Stepwise mutation of a nanobody against a RelE family toxin

The target is a type II toxin-antitoxin system RelE family toxin from Glycomycetaceae.

Target sequence: MADDNNEVGQWRVEVSKRVEKQIGSLDKSERRRVLLALDRLSREPRPDGVRKLAGRDNEWRIRVGRCRIIYEIHDGRLVVIVLDILSRDKAYKRR

Starting nanobody, numbered sequentially along the chain: QVQLQESGGGLVQAGGSLRLSCAASGTGFRVLIMGWYRQAPGKEREFVATIDAELNPNYADSVKGRFTISRDNAKNTVYLQMNSLKPEDTAVYYCAVFVLIPGPISTIQEYWGQGTQVTVSS

Predicted starting complex, target first:
């Protein structure tokens, strides 16, 4: 029974150990933005600006600062599964 | 299990001040973001302020300069100091915490308090 006097957010966000490590390796400002974005996904998994990635089943992307969050939406389970946190190409711009 | 206890609401005259508190208790989680949202009758719940574990705040434009969010990491408690209150600040204020629950696959989950009424009379 999940009845503990608190309302629980509608969507659960799952992260693997690899993704946890990706989040931890971000600088403070990027990590803050990513965590705020994951919080928003827990309330609305299809926010404005979301893109469904072509050629892939159930892969969605949002941009967050210099990062992109790639994730799955599982409506029947009310779960967002974070697949990857990709940095924007700072290295690409500095070449 | 996360339990949230809010306090500090009430009735105040315009121009007055209130301080809201919310304590997150329980075990088996780490609090990432704490914040405050509000909902006036007939309106959607709206963002007021958040603060991360590194004490970086974020505010809605409508409250900047008037409200100050702070957080005591040792007590897992978030505070909202509300100054220069206006009648449009009248709402139920909800504490929200975004927590990490560690495991083989970690879960990040948002928890909400029951809300506390803030009423600002003109």
């Amino acid at each position: 029974m999940a009845d503990d006097n608190n309302e629980v957010g509608q969507w659960r966000v799952e992260v693997s150990k690899r993704v946890e490590k990706q989040i931890g390796s971000l600088d403070k400002s990027e990590r803050r933005r990513v965590l705020l974005a994951l919080d928003r996904l827990s309330r609305e998994p299809r926010p404005d600006g979301v893109r469904k990635l072509a050629g892939r089943d159930n892969e969605w992307r949002i941009r967050v600062g210099r990062c992109r969050i790639i994730y799955e939406i599982h409506d029947g389970r009310l779960v967002v599964i974070v697949l990857d946190i990709l940095s924007r190409d700072k290295a690409y711009k500095r070449r | 299990q996360v339990q949230l206890q809010e306090s500090g609401g009430g009735l105040v005259q315009a121009g007055g001040s209130l301080r809201l508190s919310c304590a997150a208790s329980g075990t088996g989680f780490r609090v990432l973001i704490m914040g405050w949202y509000r909902q006036a009758p007939g309106k959607e719940r709206e963002f007021v302020a958040t603060i991360d574990a590194e004490l970086n705040p974020n505010y809605a434009d409508s409250v900047k300069g008037r409200f100050t969010i702070s957080r005591d990491n040792a007590k897992n408690t978030v505070y909202l100091q509300m100054n220069s209150l206006k009648p449009e600040d009248t709402a139920v204020y909800y504490c929200a915490v975004f927590v990490l629950i560690p495991g083989p696959i970690s879960t990040i989950q948002e928890y909400w308090g029951q809300g506390t009424q803030v009423t600002v009379s003109s």

All structures and effects are computed predictions, with nothing measured in a laboratory.

Step 1 changes binder L to T at position 100 and I to A at 108, both in CDR3. L100 grazes target E20, and I108 forms a backbone hydrogen bond with target V13. The mutations seem to leave predicted affinity about intact, and the starting design remains the parent sequence. T100 has no stable contact, while A108 keeps the hydrogen bond, which needs no particular side chain and may explain the tolerance.

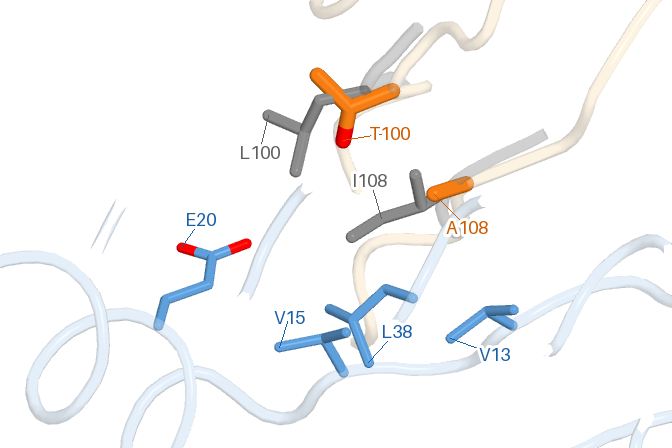
I to A at 108 and L to T at 100 (old side chains gray, new orange), with target V13, V15, E20 and L38 (blue). Only one of the repeated predictions is pictured each time, with dashes for its possible hydrogen bonds; a bond that most other predictions lack is treated as absent in the text.

Step 2 changes E to L at position 54 in CDR2, and F to Y at 98 and G to H at 103 in CDR3. E54 contacts target K28 and forms a salt bridge with R31, F98 rests against target L38 and D39, and G103 brushes target K17. Our calculations indicate that the combination strongly disfavors complex formation. No reliable pose emerges, so contacts cannot identify the cause.

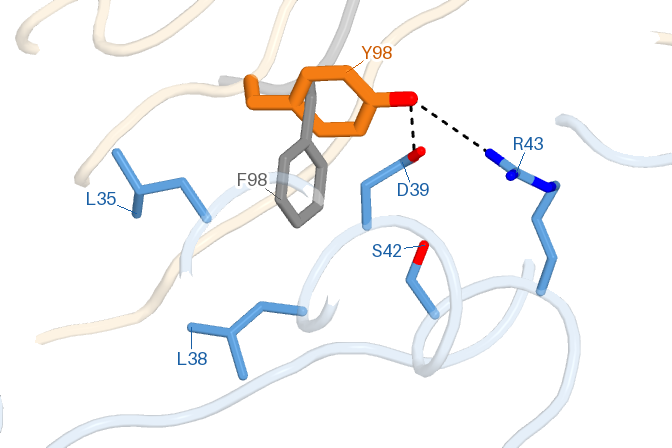
F to Y at 98, with target L35, L38, D39, S42 and R43.

Step 3 changes F to G at position 98, which contacts target L38 and D39, and I to M at 105, a CDR3 position lying against target E14. This variant is predicted to bind more tightly and becomes the parent sequence. M105 extends along target E14, V15 and S16. G98 only grazes target D39, while binder I108 now packs against target L38 and D39. These gains may outweigh the loss of the binder's E54 salt bridge and of its I33 contact with target L35.

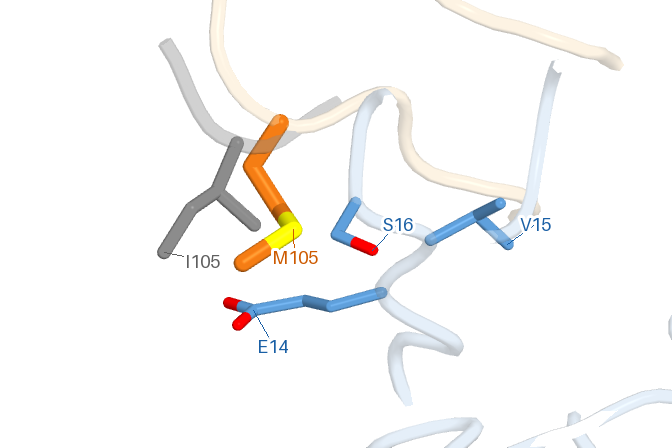
I to M at 105, with target E14, V15 and S16.

Step 4 changes V to H at position 99, E to S at 110 and Y to H at 111, all in CDR3. V99 brushes target D39, and Y111 covers target V8. E110 bonds to the target's G9 backbone and pairs with its R43, but sits near its like-charged D39. This form is modelled to grip the target less tightly. The pose shifts, and S110 hydrogen-bonds to target S42 and R43. Neither histidine finds a lasting partner, so lost packing may contribute.

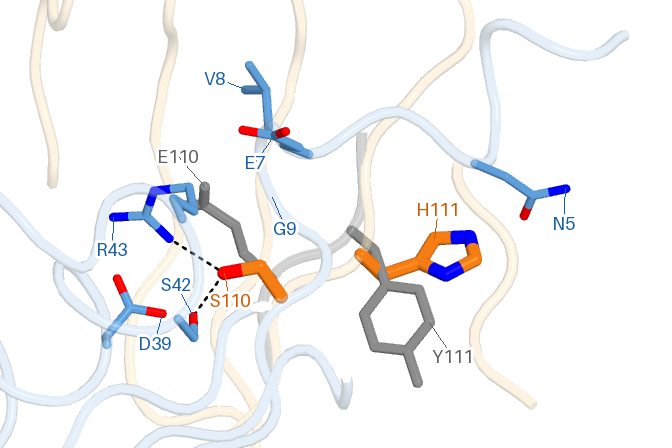
E to S at 110 and Y to H at 111, with target V8, G9, D39, S42 and R43.

Step 5 changes E to D at position 54, M to I at 105 and I to M at 108. E54 skims target K28 and R32, M105 spans target E14 to S16, and I108 contacts target V13, L38 and D39. For this set, predicted binding is much lower. There is no dependable structure from which to infer why.

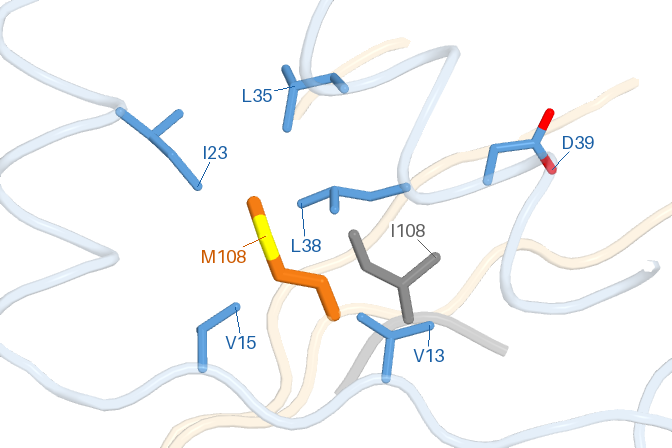
I to M at 108, with target V13, V15, I23, L35, L38 and D39.

Step 6 changes N to G at position 56, S to N at 106 and I to V at 108. N56 in CDR2 grazes target R32, S106 hydrogen-bonds to target E20 and the V15 backbone, and I108 meets target V13, L38 and D39. The mutations seem to diminish predicted affinity sharply. The binder cannot be placed with confidence, possibly because its pairing with the target strand is disturbed.

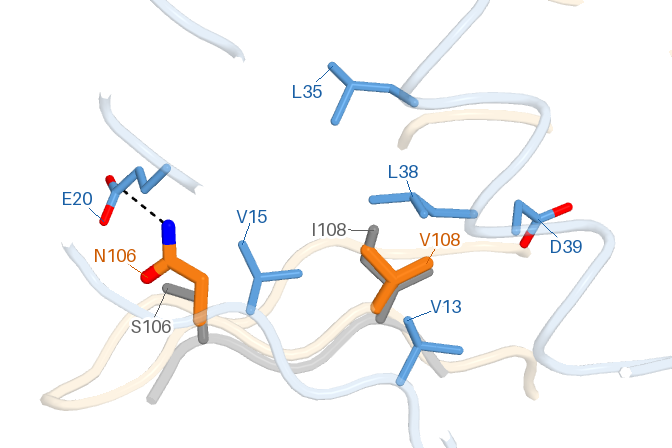
I to V at 108 and S to N at 106, with target V13, V15, E20 and L38.

Step 7 changes S to G at position 106 and I to L at 108, the residues whose backbones pair with target V15 and V13. Our calculations indicate that this strongly disfavors complex formation, again without a reliable pose. Glycine removes the hydroxyl available to target E20 and may loosen the loop, although the different branching of leucine could also matter.

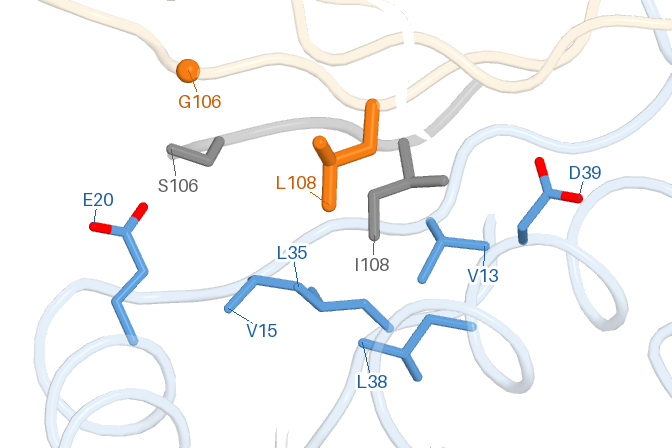
I to L at 108 and S to G at 106, laid onto the parent's pose, with target V13, V15, E20 and L38.

Step 8 changes E to D at position 54, E to N at 110 and Y to K at 111. E54 skims target K28 and R32, E110 engages target G9 and R43 close to D39, and Y111 covers target V8. This variant is expected to bind far more tightly and becomes the parent sequence. In a shifted pose, N110 rests on target D39, K111 stays on target V8, and D54 has no stable partner. Binder R30 gains a salt bridge to target E20, and binder L32 and I33 meet target L35 and R32, respectively, while binder Y37 leaves target R43. Relief of charge repulsion is plausible but cannot be the whole account, since step 4 also removes the charge at 110.

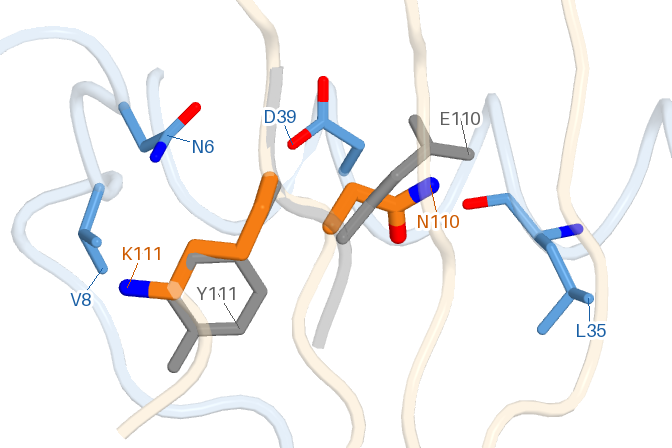
E to N at 110 and Y to K at 111, with the old binder laid onto the new pose beside target N6, V8, L35 and D39.

Step 9 changes P to A at position 57, N to L at 58 and K to Y at 111. In CDR2, the P57 backbone bonds to target K28, and N58 touches target K28 and bonds to S29. K111 lies on target V8. This form is modelled to grip much less tightly. The pose moves, A57 and L58 only skim the target helix, and the CDR1 contacts gained in step 8 vanish. The rigid proline may help hold CDR2 in place.

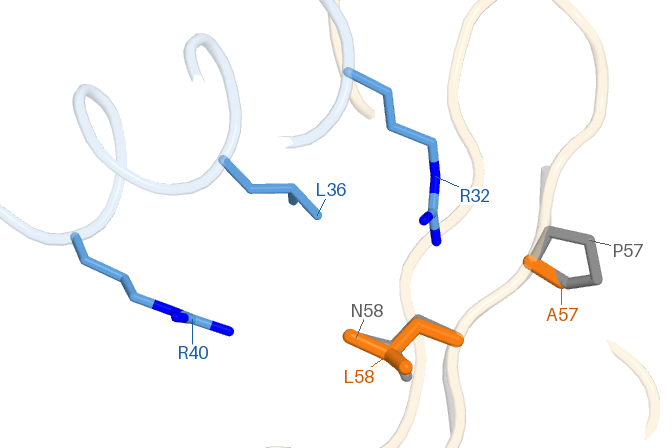
N to L at 58 and P to A at 57, with the old binder laid onto the new pose beside target R32, L36 and R40.

Step 10 changes N to D at position 56, N to L at 58 and L to V at 100. N56 grazes target K28, N58 contacts target K28 and S29, and L100 lies against target E20. For this set, predicted binding is higher, and all three mutations are carried forward. D56 forms a salt bridge with target K28, L58 spreads over target K28, S29 and R32, and V100 draws back from target E20. Binder Y37 gains a hydrogen bond to target R32. This basic patch probably suits an acid near its charges and a leucine along its aliphatic stems.

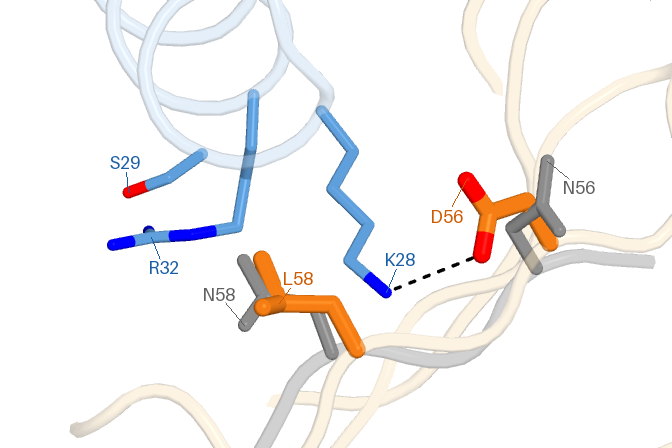
N to L at 58 and N to D at 56, with target K28, S29 and R32.

Step 11 changes T to W at position 50, T to E at 107 and I to M at 108. T50 in CDR2 touches target R32, T107 touches target R12, and the I108 side chain now sits against target V15 and L38. The mutations seem to diminish predicted affinity greatly. W50 reaches target L35 and L36, E107 forms a salt bridge with target R12, and M108 keeps the former contacts. However, binder L32, P57 and W112 lose interactions with target L35, K28 and D39, respectively, suggesting that added bulk unsettles the wider interface.

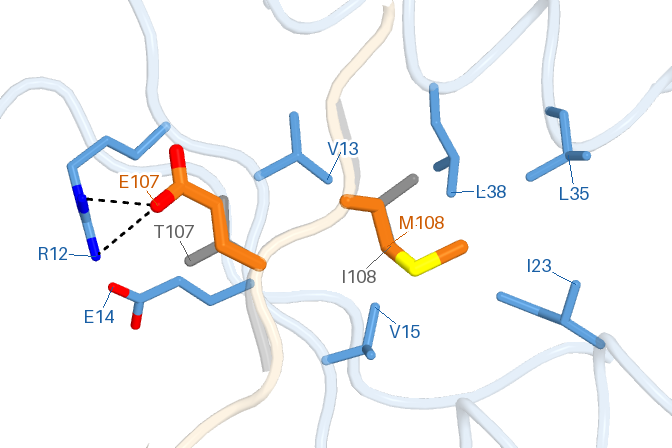
I to M at 108 and T to E at 107, with target R12, V13, V15 and L38.

Step 12 changes M to I at position 105, which spans target E14 to S16, and I to M at 108, which rests on target V15 and L38. Our calculations indicate that the pair disfavors complex formation. I105 reaches only target E14, M108 trades target L38 for E20 and I23, and binder Y37 loses its bond to target R32. Flexible methionine may fit between the target's strand and helix less well than isoleucine.

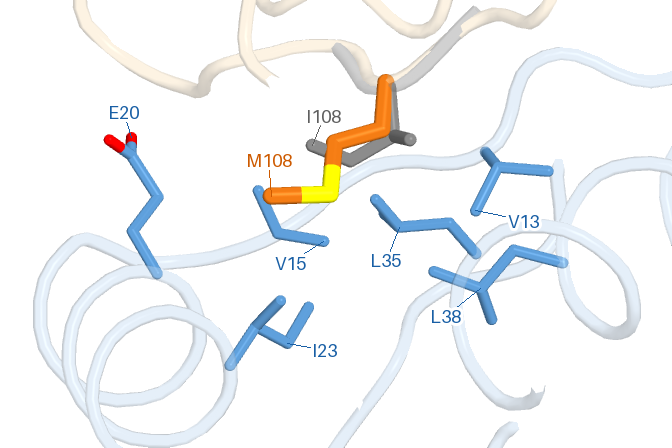
I to M at 108, with target V13, V15, E20, I23 and L38.

Step 13 changes I to H at position 33, L to N at 58 and M to S at 105. I33 in CDR1 contacts target R32 and L35, L58 covers target K28, S29 and R32, and M105 spans target E14 to S16. This variant is predicted to bind far less tightly than the parent sequence. The new residues retain only target L35, K28 and E14, respectively, and binder Y37 and T50 also release target R32. Replacing three nonpolar side chains with polar ones probably sacrifices too much packing.

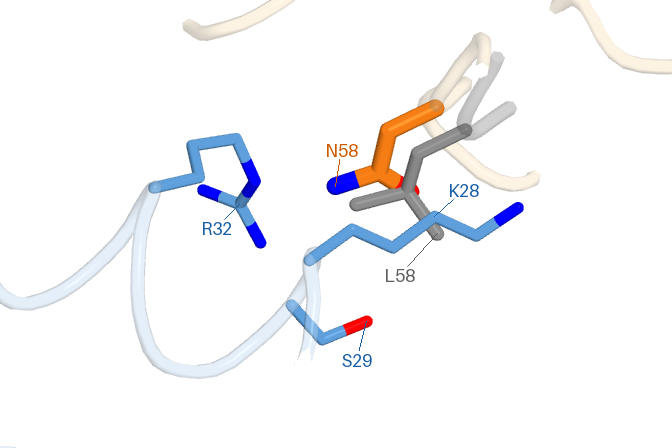
L to N at 58, with target K28, S29 and R32.

Step 14 changes T to W at position 107, beside target R12, and I to M at 108, against target V15 and L38. This form is modelled to grip less tightly. W107 adds contact with target E14, but M108 leaves target L38 and binder L32 leaves target L35. Weaker packing on the helix may outweigh the gain on the strand.

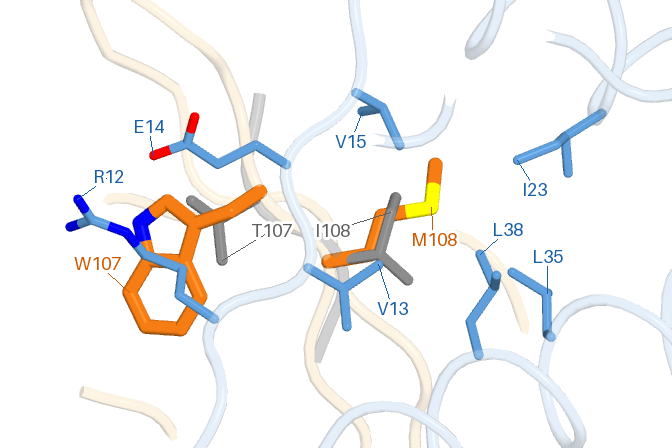
I to M at 108 and T to W at 107, with target R12, E14, V15, L35 and L38.

Step 15 changes D to N at position 56, L to N at 58 and M to I at 105. D56 pairs with target K28, L58 covers target K28, S29 and R32, and M105 spans target E14 to S16. For these reversions, predicted binding is lower. The salt bridge disappears, and I105 touches only target E14. N58 regains a bond to target S29, but both it and binder Y37 let go of target R32. These losses probably act together.

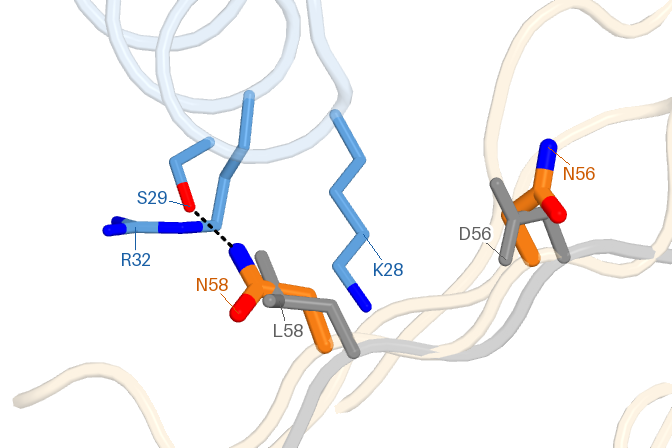
L to N at 58 and D to N at 56, with target K28, S29 and R32.

Step 16 changes V to L at position 100, M to I at 105 and K to Y at 111. V100 and K111 graze target E20 and V8, respectively, and M105 spans target E14 to S16. The mutations seem to leave predicted affinity roughly intact, and the parent sequence is retained. L100 and Y111 pack more fully on those partners, and binder I108 gains target L35. This may offset the shorter reach of I105 and the loss of the salt bridge from binder D56 to target K28.

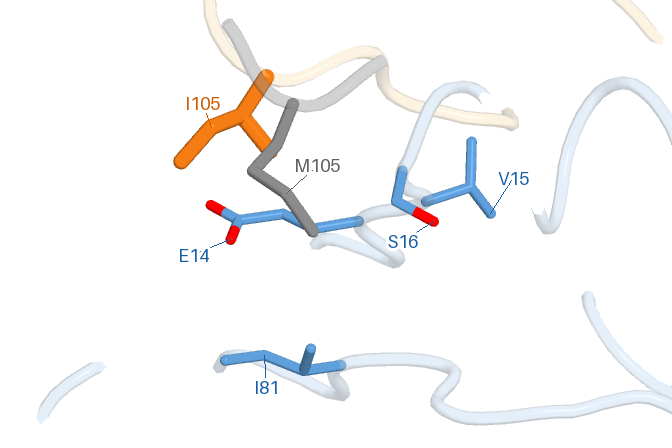
M to I at 105, with target E14, V15, S16 and I81.

The best design comes from step 10, includes the mutations of steps 3 and 8, and is predicted to bind far better than the start, with a confidently modelled interface.

Final sequence: QVQLQESGGGLVQAGGSLRLSCAASGTGFRVLIMGWYRQAPGKEREFVATIDADLDPLYADSVKGRFTISRDNAKNTVYLQMNSLKPEDTAVYYCAVGVVIPGPMSTIQNKWGQGTQVTVSS

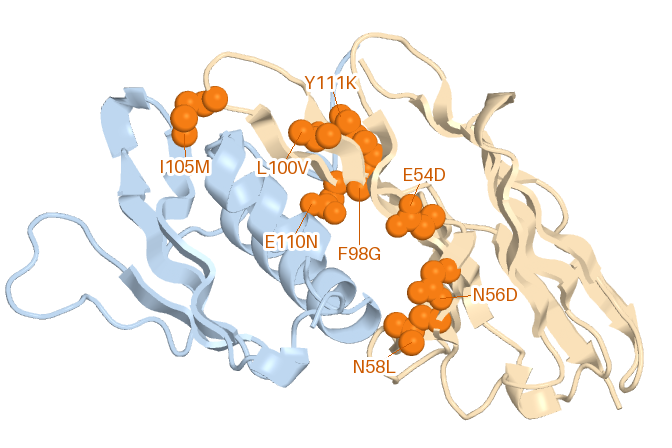
The final complex, with the target pale blue, the binder pale orange and side chains that differ from the start as orange spheres.

The predictions favor a CDR3 that pairs along the target strand, with the backbones of binder S106 and I108 bonded to target V15 and V13, and the serine also bonded to target E20. Isoleucine suits the nonpolar surface at target V15 and L38. Alanine is tolerated at 108 in the starting design, but every later replacement accompanies a predicted loss, always alongside other mutations. Glycine at 98 is favored together with methionine at 105, and neutral N110 suits acidic target D39.

On the target helix, the predictions favor nonpolar binder L32, I33 and L58 over the stretch from target K28 to L35, with proline at 57. Complementary charges surround this packing, as binder R30, D52, D54 and D56 pair with target E20, R31, K93 and K28, respectively. Binder positions 100 and 111 allow some variation, and neither M105 nor the D56 salt bridge appears indispensable. Although no step isolates one mutation, the predictions argue against replacing S106 or P57, making the nonpolar contacts polar, or adding bulk at 50, 107 and 108.